# Substitutions in a nanobody against an anti-sigma factor antagonist

The target is an anti-sigma factor antagonist from a Flavobacteriales bacterium.

Target sequence: MEFNYTLDKKKKHTVVKLIGNLIAENQTTELLNDIDEHIVDSFIYFVVDLSELDHMNSNGLNILINILTKSRNAGGETVITGLSEKISKLIVITKLNTVFAIADNQEEAVGMFNKEESWL

Starting nanobody, numbered sequentially along the chain: EVQLVESGGGLVQAGGSLGLSCSASGLTSDIIWMGWYRQAPGKQREFVARIIGGIYIDYADTVKGRFTISRDNAKNTVYLQMNSLKPEDTAVYYCSSFVLDLGEYWGQGTLVTVSS

Backbone model:
């Protein structure tokens, strides 16, 4: 199973791109460590881009929840973008659509951050 | 077979407290979330609280600050501590869980009656 990710530090936020098949918890240990390092550096706003993610399961959902929890605990926010029809249905069926902040693209996601007082 | 069994319901006076528990058994796949819903007579079932991925806690606005959900991961047991109870909290409380690839499961419910 092949899973890759990238973190791209912008001026005020980090873009996290998830790529391939996110199935097992051990695929993401480095990702979560990298997220923690960004938070220590005061990058507490994240855009998680799922446009190149082919498949994910409950472990994938748990990683999204983990990133969200870390950013919100630090006073920031996480916005998810690039949802396939399959992943979007999974979020609705599991009733997680009320938990995640979702945008159509990175530009819209950044617009959601502009309303946060700590975004300054 | 996945089974959810609630306990702890009963009669309590307004302003009082009551604790509910729910034990899950027969799990053959991952739990995405566990939580509580309730249904008052003549009303639709409504969300109360849930734990997602074992780390994210979600409450209905009507119970925030009064109810606390927690989970004992070792026992696959979820608890709902209900404080400052009001007559409008009277309902049958259902434990619910979403299990990956299997869907939603529900307990049989436990009645909580809050008298004035």
């Amino acid at each position: 199973m092949e899973f890759n990710y990238t973190l791209d530090k912008k001026k005020k936020h980090t873009v996290v791109k998830l790529i391939g098949n996110l199935i097992a918890e051990n695929q993401t240990t480095e990702l979560l460590n990298d997220i923690d390092e960004h938070i220590v550096d005061s990058f507490i706003y994240f855009v998680v881009d799922l446009s190149e993610l082919d498949h994910m399961n409950s472990n994938g959902l748990n990683i999204l929840i983990n990133i969200l929890t870390k950013s919100r605990n630090a006073g920031g926010e996480t916005v998810i973008t690039g949802l396939s029809e399959k992943i979007s249905k999974l979020i609705v069926i599991t009733k997680l659509n009320t938990v995640f902040a979702i945008a159509d693209n990175q530009e819209e996601a950044v617009g959601m951050f502009n309303k946060e007082e700590s975004w300054l | 077979e996945v089974q959810l069994v609630e306990s702890g319901g009963g009669l309590v006076q307004a302003g009082g407290s009551l604790g509910l528990s729910c034990s899950a058994s027969g799990l053959t796949s991952d739990i995405i979330w566990m939580g509580w819903y309730r249904q008052a007579p003549g009303k639709q079932r409504e969300f109360v609280a849930r734990i997602i991925g074992g780390i994210y806690i979600d409450y209905a606005d009507t119970v925030k600050g009064r109810f606390t959900i927690s989970r004992d991961n070792a026992k696959n047991t979820v608890y709902l501590q209900m404080n400052s109870l009001k007559p409008e909290d009277t309902a049958v409380y259902y434990c619910s869980s979403f299990v990956l690839d299997l869907g939603e499961y529900w307990g049989q419910g436990t009645l909580v009656t809050v008298s004035s």

All structures and binding outcomes here are computed predictions, and none has been measured.

1. What does L to Y at position 100 of the binder do to the interaction? It tightens the predicted interaction. In CDR3, L100 rests against target S58 alone, while Y100 also reaches N57 and L90, so the larger ring probably helps by covering more surface. This variant becomes the reference, the design on which further substitutions are made.

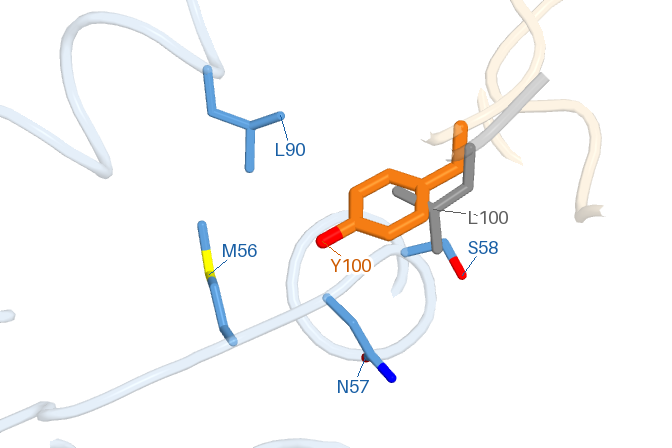
L to Y at position 100, with the old side chain gray, the new one orange, and target M56, N57, S58 and L90 blue. Only one of the repeated predictions is pictured each time, with dashes for its possible hydrogen bonds; some don't hold up in repeat predictions, and the text doesn't count them.

2. Would R to N at position 50 make a stronger or a weaker candidate? Much weaker, the prediction suggests. In CDR2, R50 hydrogen-bonds to target T98 and the backbone of K95. N50 makes no lasting contact, probably because it is too short, and a new contact between binder I32 and target L61 does not compensate.

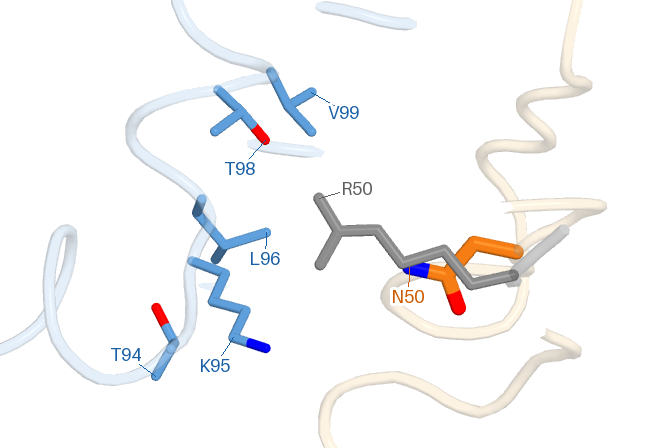
R to N at position 50, near target K95 and T98.

3. Is I to W at position 52, with G to F at position 53, an upgrade over the reference? Yes, a large predicted upgrade, and both substitutions carry forward. In CDR2, I52 lies against target I65 and L96, whereas W52 meets K95, L96 and V99 and hydrogen-bonds to the T94 backbone. Binder G53 only grazes target N62, while F53 covers S58, L61 and N62. Binder R50 loses both hydrogen bonds and sits near the like charge of target K95. The added aromatic packing seems to outweigh that cost, though neither ring can be credited alone.

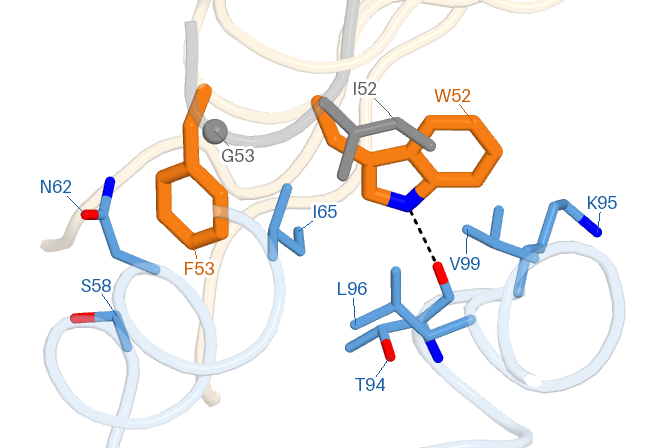
I to W at position 52 and G to F at position 53, with target S58, N62, T94, K95, L96 and V99.

4. With I to G at position 55, would the binder lose grip? Yes, its modelled grip loosens greatly. I55 in CDR2 sits against target I65 and T69, which glycine hardly reaches, and binder W52 also loses its hydrogen bond to target T94. Lost packing and a more flexible loop may both contribute.

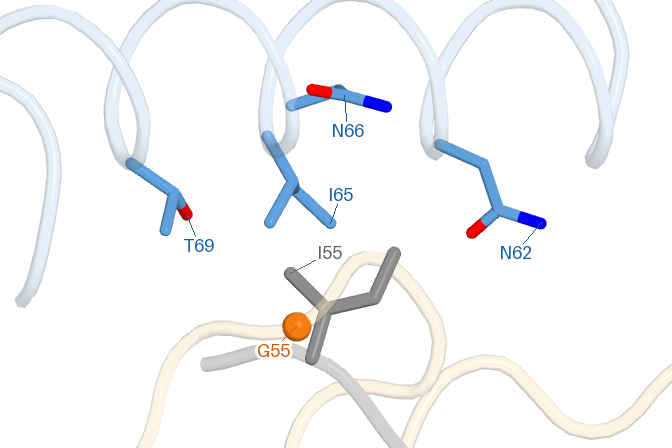
I to G at position 55, near target I65 and T69.

5. Would you keep or drop I to Y at position 32? Drop it; predicted binding suffers badly. I32 in CDR1 touches target S58 and T94, but the variant cannot be placed reliably on the target. The ring may be too bulky, although there are no new contacts to confirm this.

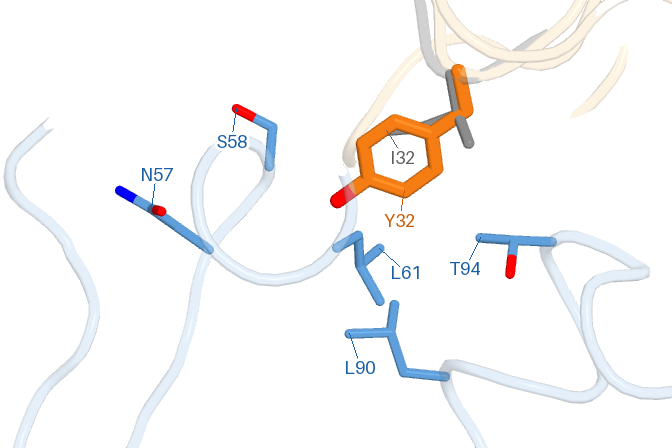
I to Y at position 32, with target S58, L61 and T94.

6. Is there any binding benefit from R to Y at position 50 with F to W at position 53? None; the pair is a serious predicted liability. In the reference, R50 lies against target K95, and F53 against S58, L61 and N62. Removing a like charge might seem helpful, but the variant has no dependable modelled arrangement, and neither substitution can be singled out.

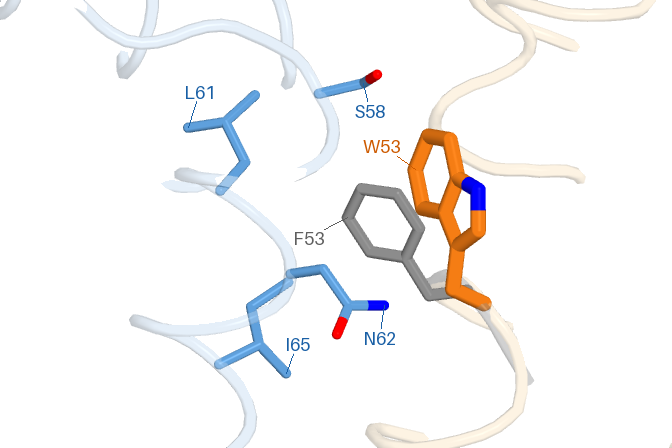
F to W at position 53, overlaid on the earlier design's pose, with target S58, L61, N62 and I65.

7. What do D to N at position 30 and F to W at position 98 do to the interaction? They loosen it sharply in the prediction. D30 in CDR1 hydrogen-bonds to target S58, and F98 in CDR3 leans on target I93 and T94. Neither replacement holds a steady contact, so even chemically similar residues can be costly together.

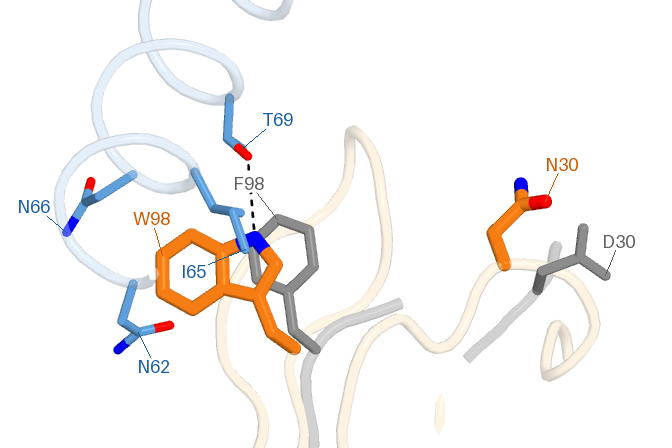
F to W at position 98 and D to N at position 30, with the old binder overlaid on the new pose near target N62, I65, N66 and T69.

8. Would Y to R at position 56 with Y to N at position 100 make a stronger or a weaker candidate? Far weaker, by prediction. Y56 in CDR2 contacts target L68 and V99 and hydrogen-bonds to R72, while binder Y100 covers target N57, S58 and L90. No trustworthy placement emerges for the variant. Losing both rings and bringing a positive charge toward R72 are plausible causes.

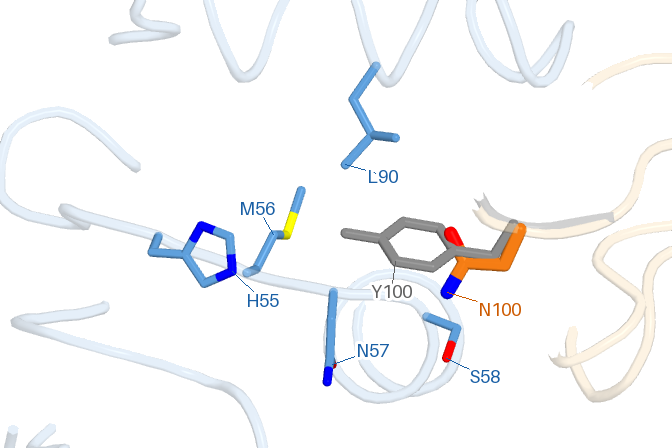
Y to N at position 100, overlaid on the earlier design's pose, with target N57, S58 and L90.

9. Is G to D at position 54, with F to H at position 98, an upgrade over the reference? Yes, it is a predicted upgrade, and the variant becomes the reference. H98 keeps the packing that F98 makes against target I93 and T94, and its polar ring adds a hydrogen bond to the I93 backbone. Binder E104 also regains a salt bridge to target K95 that is present in the starting design. Position 54 has no stable contact before or after, so H98 is the likelier contributor, but the trial does not separate them.

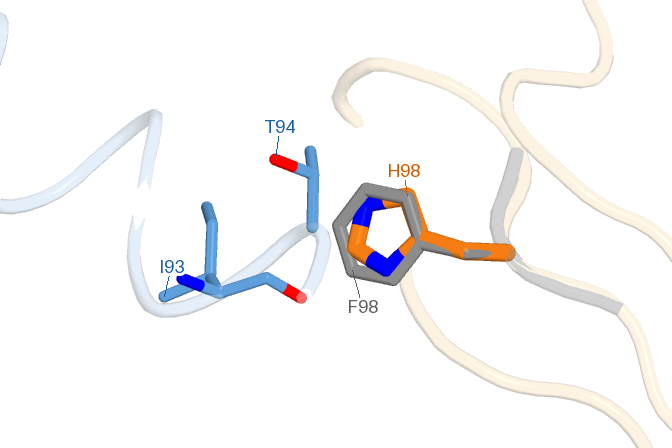
F to H at position 98, beside target I93 and T94.

10. With I to L at position 32 and F to N at position 53, would the binder lose grip? Yes, its grip is expected to loosen considerably. L32 retains target L61 and T94 but loses S58. F53 spans target L61, N62 and I65, whereas N53 only brushes N62, probably leaving hydrophobic surface uncovered. Binder W52 also loses its hydrogen bond to target T94.

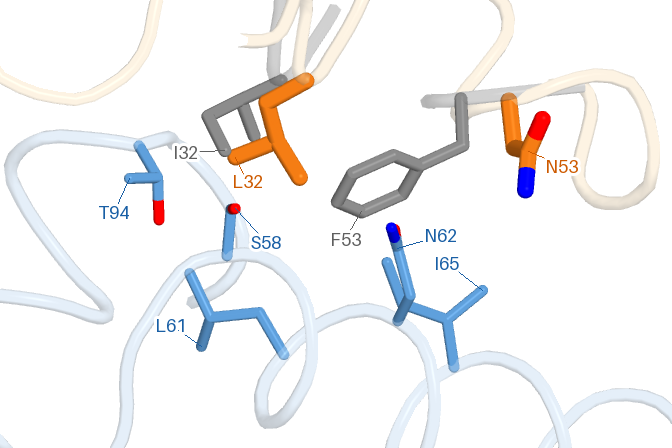
I to L at position 32 and F to N at position 53, with target S58, L61, N62, I65 and T94.

11. Would you keep or drop I to K at position 32 with E to Q at position 104? Drop the pair; computed binding falls steeply. Binder I32 fits against target S58, L61 and T94, and binder E104 pairs with target K95. The variant docks differently, with Q104 making no steady contact and K32 forming a salt bridge to target D104. That new bridge appears to be a poor exchange for the earlier fit.

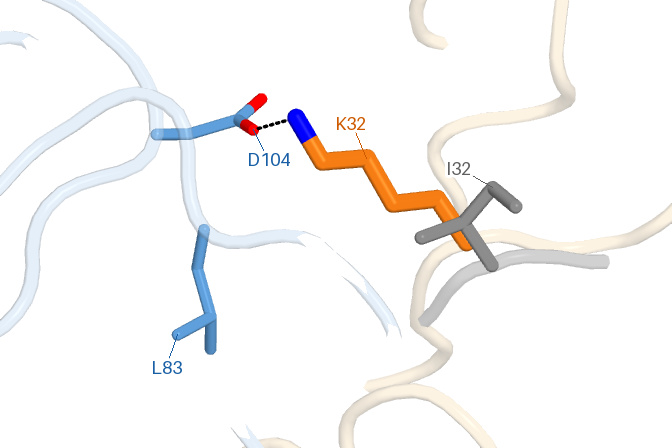
I to K at position 32, with the old binder overlaid on the new pose near target L83 and D104.

12. Is there any binding benefit from D to L at position 30? None; it is a major liability in the prediction. D30 touches and hydrogen-bonds to target S58. The leucine side chain cannot form that bond and finds no lasting contact, and the binder shifts. This suggests that D30 helps hold CDR1 in place.

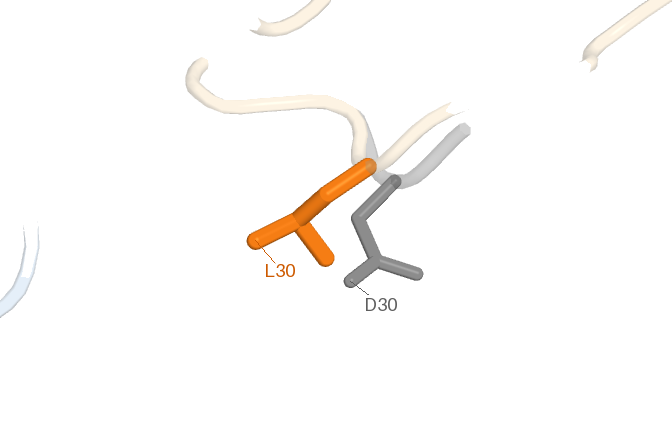
D to L at position 30, with the old binder overlaid on the new pose and no target residue close enough to draw.

13. What do I to L at position 32 and H to K at position 98 do to the interaction? They greatly loosen the modelled interaction. In the reference, I32 meets target S58, L61 and T94, and H98 holds target I93 and T94. The variant sits differently, with both new residues against target I65 and K98 hydrogen-bonded to target N66. These contacts apparently cannot replace the old ones.

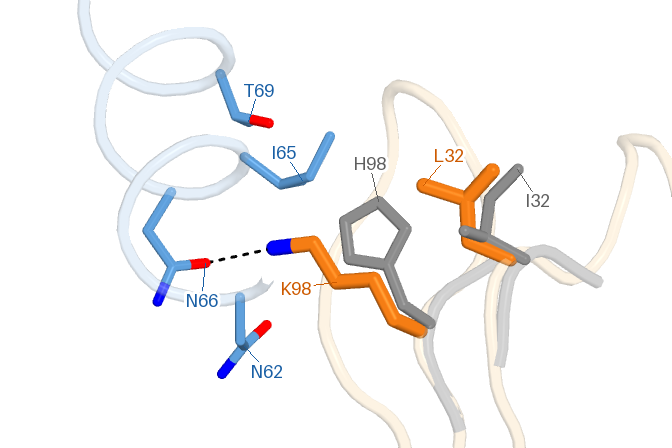
H to K at position 98 and I to L at position 32, with the old binder overlaid on the new pose near target I65 and N66.

14. Would D to G at position 30 with I to V at position 32 make a stronger or a weaker candidate? Much weaker, as computed. G30 loses the hydrogen bond to target S58, and V32 trades target S58, L61 and T94 for a glancing contact with L96. The binder shifts, perhaps because the smaller side chains no longer brace CDR1.

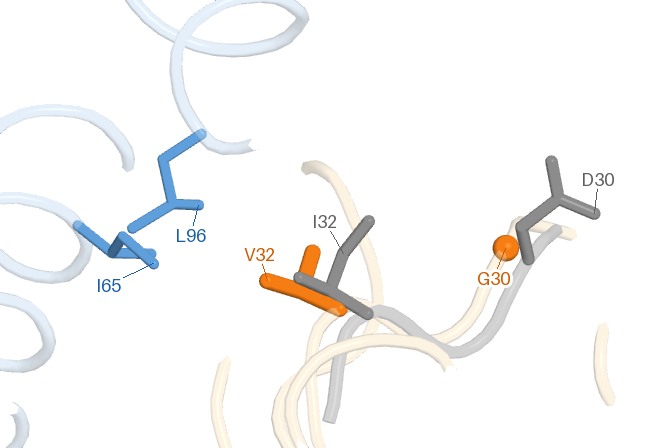
I to V at position 32 and D to G at position 30, with the old binder overlaid on the new pose near target I65 and L96.

15. Is F to G at position 53 an upgrade over the reference? No, it is a large predicted downgrade. F53 covers target L61, N62 and I65, while G53 has no stable contact and the binder docks another way. Since this substitution comes alone, it shows that the prediction depends on F53 even with binder W52 present.

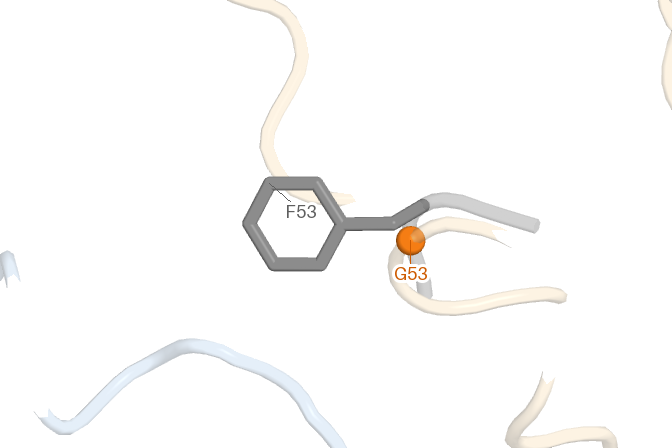
F to G at position 53, with the old binder overlaid on the new pose and no target residue near enough to show.

16. With Y to F at position 56 and Y to D at position 100, would the binder lose grip? Yes, its predicted grip loosens a great deal. F56 keeps target L68 and V99 and adds I65, but lacks the hydroxyl to bond with R72. D100 gains hydrogen bonds to target S58 while giving up N57 and L90. Either loss could matter, as could the cost of stripping water from aspartate.

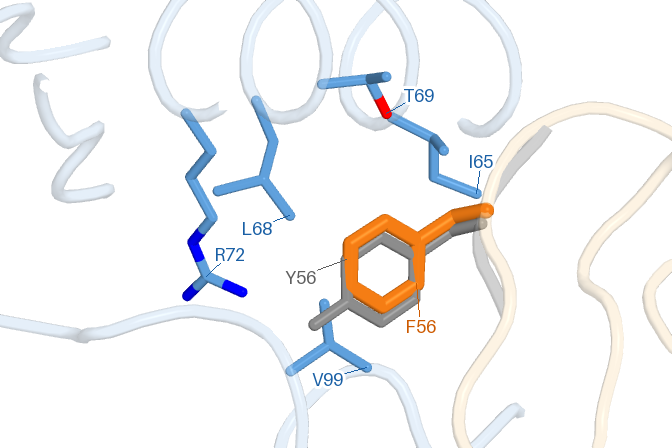
Y to F at position 56, with target I65, L68, R72 and V99.

17. Would you keep or drop F to E at position 53 with E to I at position 104? Drop the pair; binding is expected to suffer heavily. The substitutions remove the ring lying on target L61, N62 and I65 and the charge that pairs with target K95. Both losses are plausible causes, but the variant's placement is too uncertain to tell.

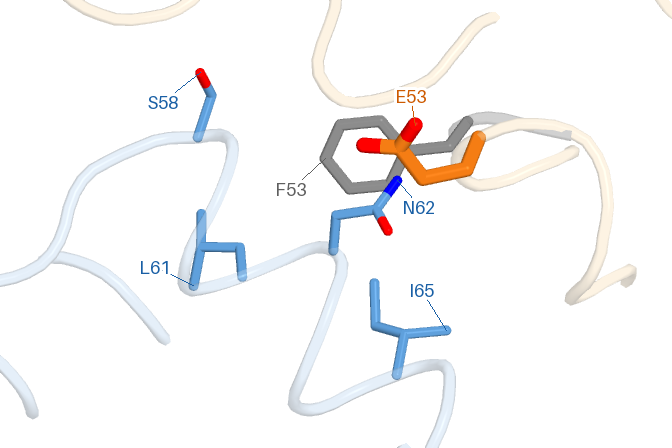
F to E at position 53, overlaid on the earlier design's pose, with target L61, N62 and I65.

The best design overall comes from trial 9 and differs from the start by W52, F53, D54, H98 and Y100. It is predicted to bind far better than the starting nanobody, and its interface is modelled with confidence.

Final sequence: EVQLVESGGGLVQAGGSLGLSCSASGLTSDIIWMGWYRQAPGKQREFVARIWFDIYIDYADTVKGRFTISRDNAKNTVYLQMNSLKPEDTAVYYCSSHVYDLGEYWGQGTLVTVSS

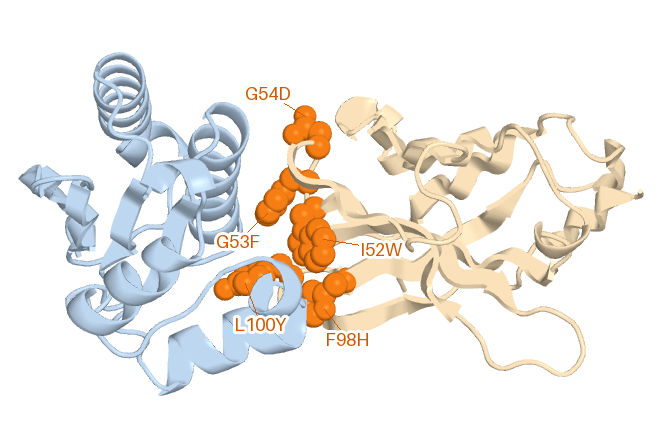
The final complex, with the target pale blue, the binder pale orange and the side chains that differ from the start as orange spheres.

Against this target, the predictions favor a CDR2 that lays large side chains over a mostly hydrophobic helical surface. Binder W52 covers target I65, K95, L96 and V99, binder F53 covers target L61, N62 and I65, and binder I55 meets target I65 and T69. Binder Y56 adds a ring against target L68 and V99 and a hydrogen bond to R72.

In CDR1, they favor aspartate at 30 to bond with target S58, and isoleucine at 32, where every replacement tried fares much worse, though mostly in pairs. In CDR3, they favor tyrosine at 100, a polar ring at 98 that bonds to the target I93 backbone, and an acid at 104 facing target K95. Single substitutions support binder D30, I32, R50, F53, I55 and Y100, while the evidence for the rest comes from pairs.

The predictions argue against shrinking binder positions 53 or 55, replacing the rings at 53 or 100 with small polar side chains, or assuming that R50 is dispensable because it lies near a like charge. They favor adding contacts within the existing fit, since every variant that shifts or docks differently fares much worse.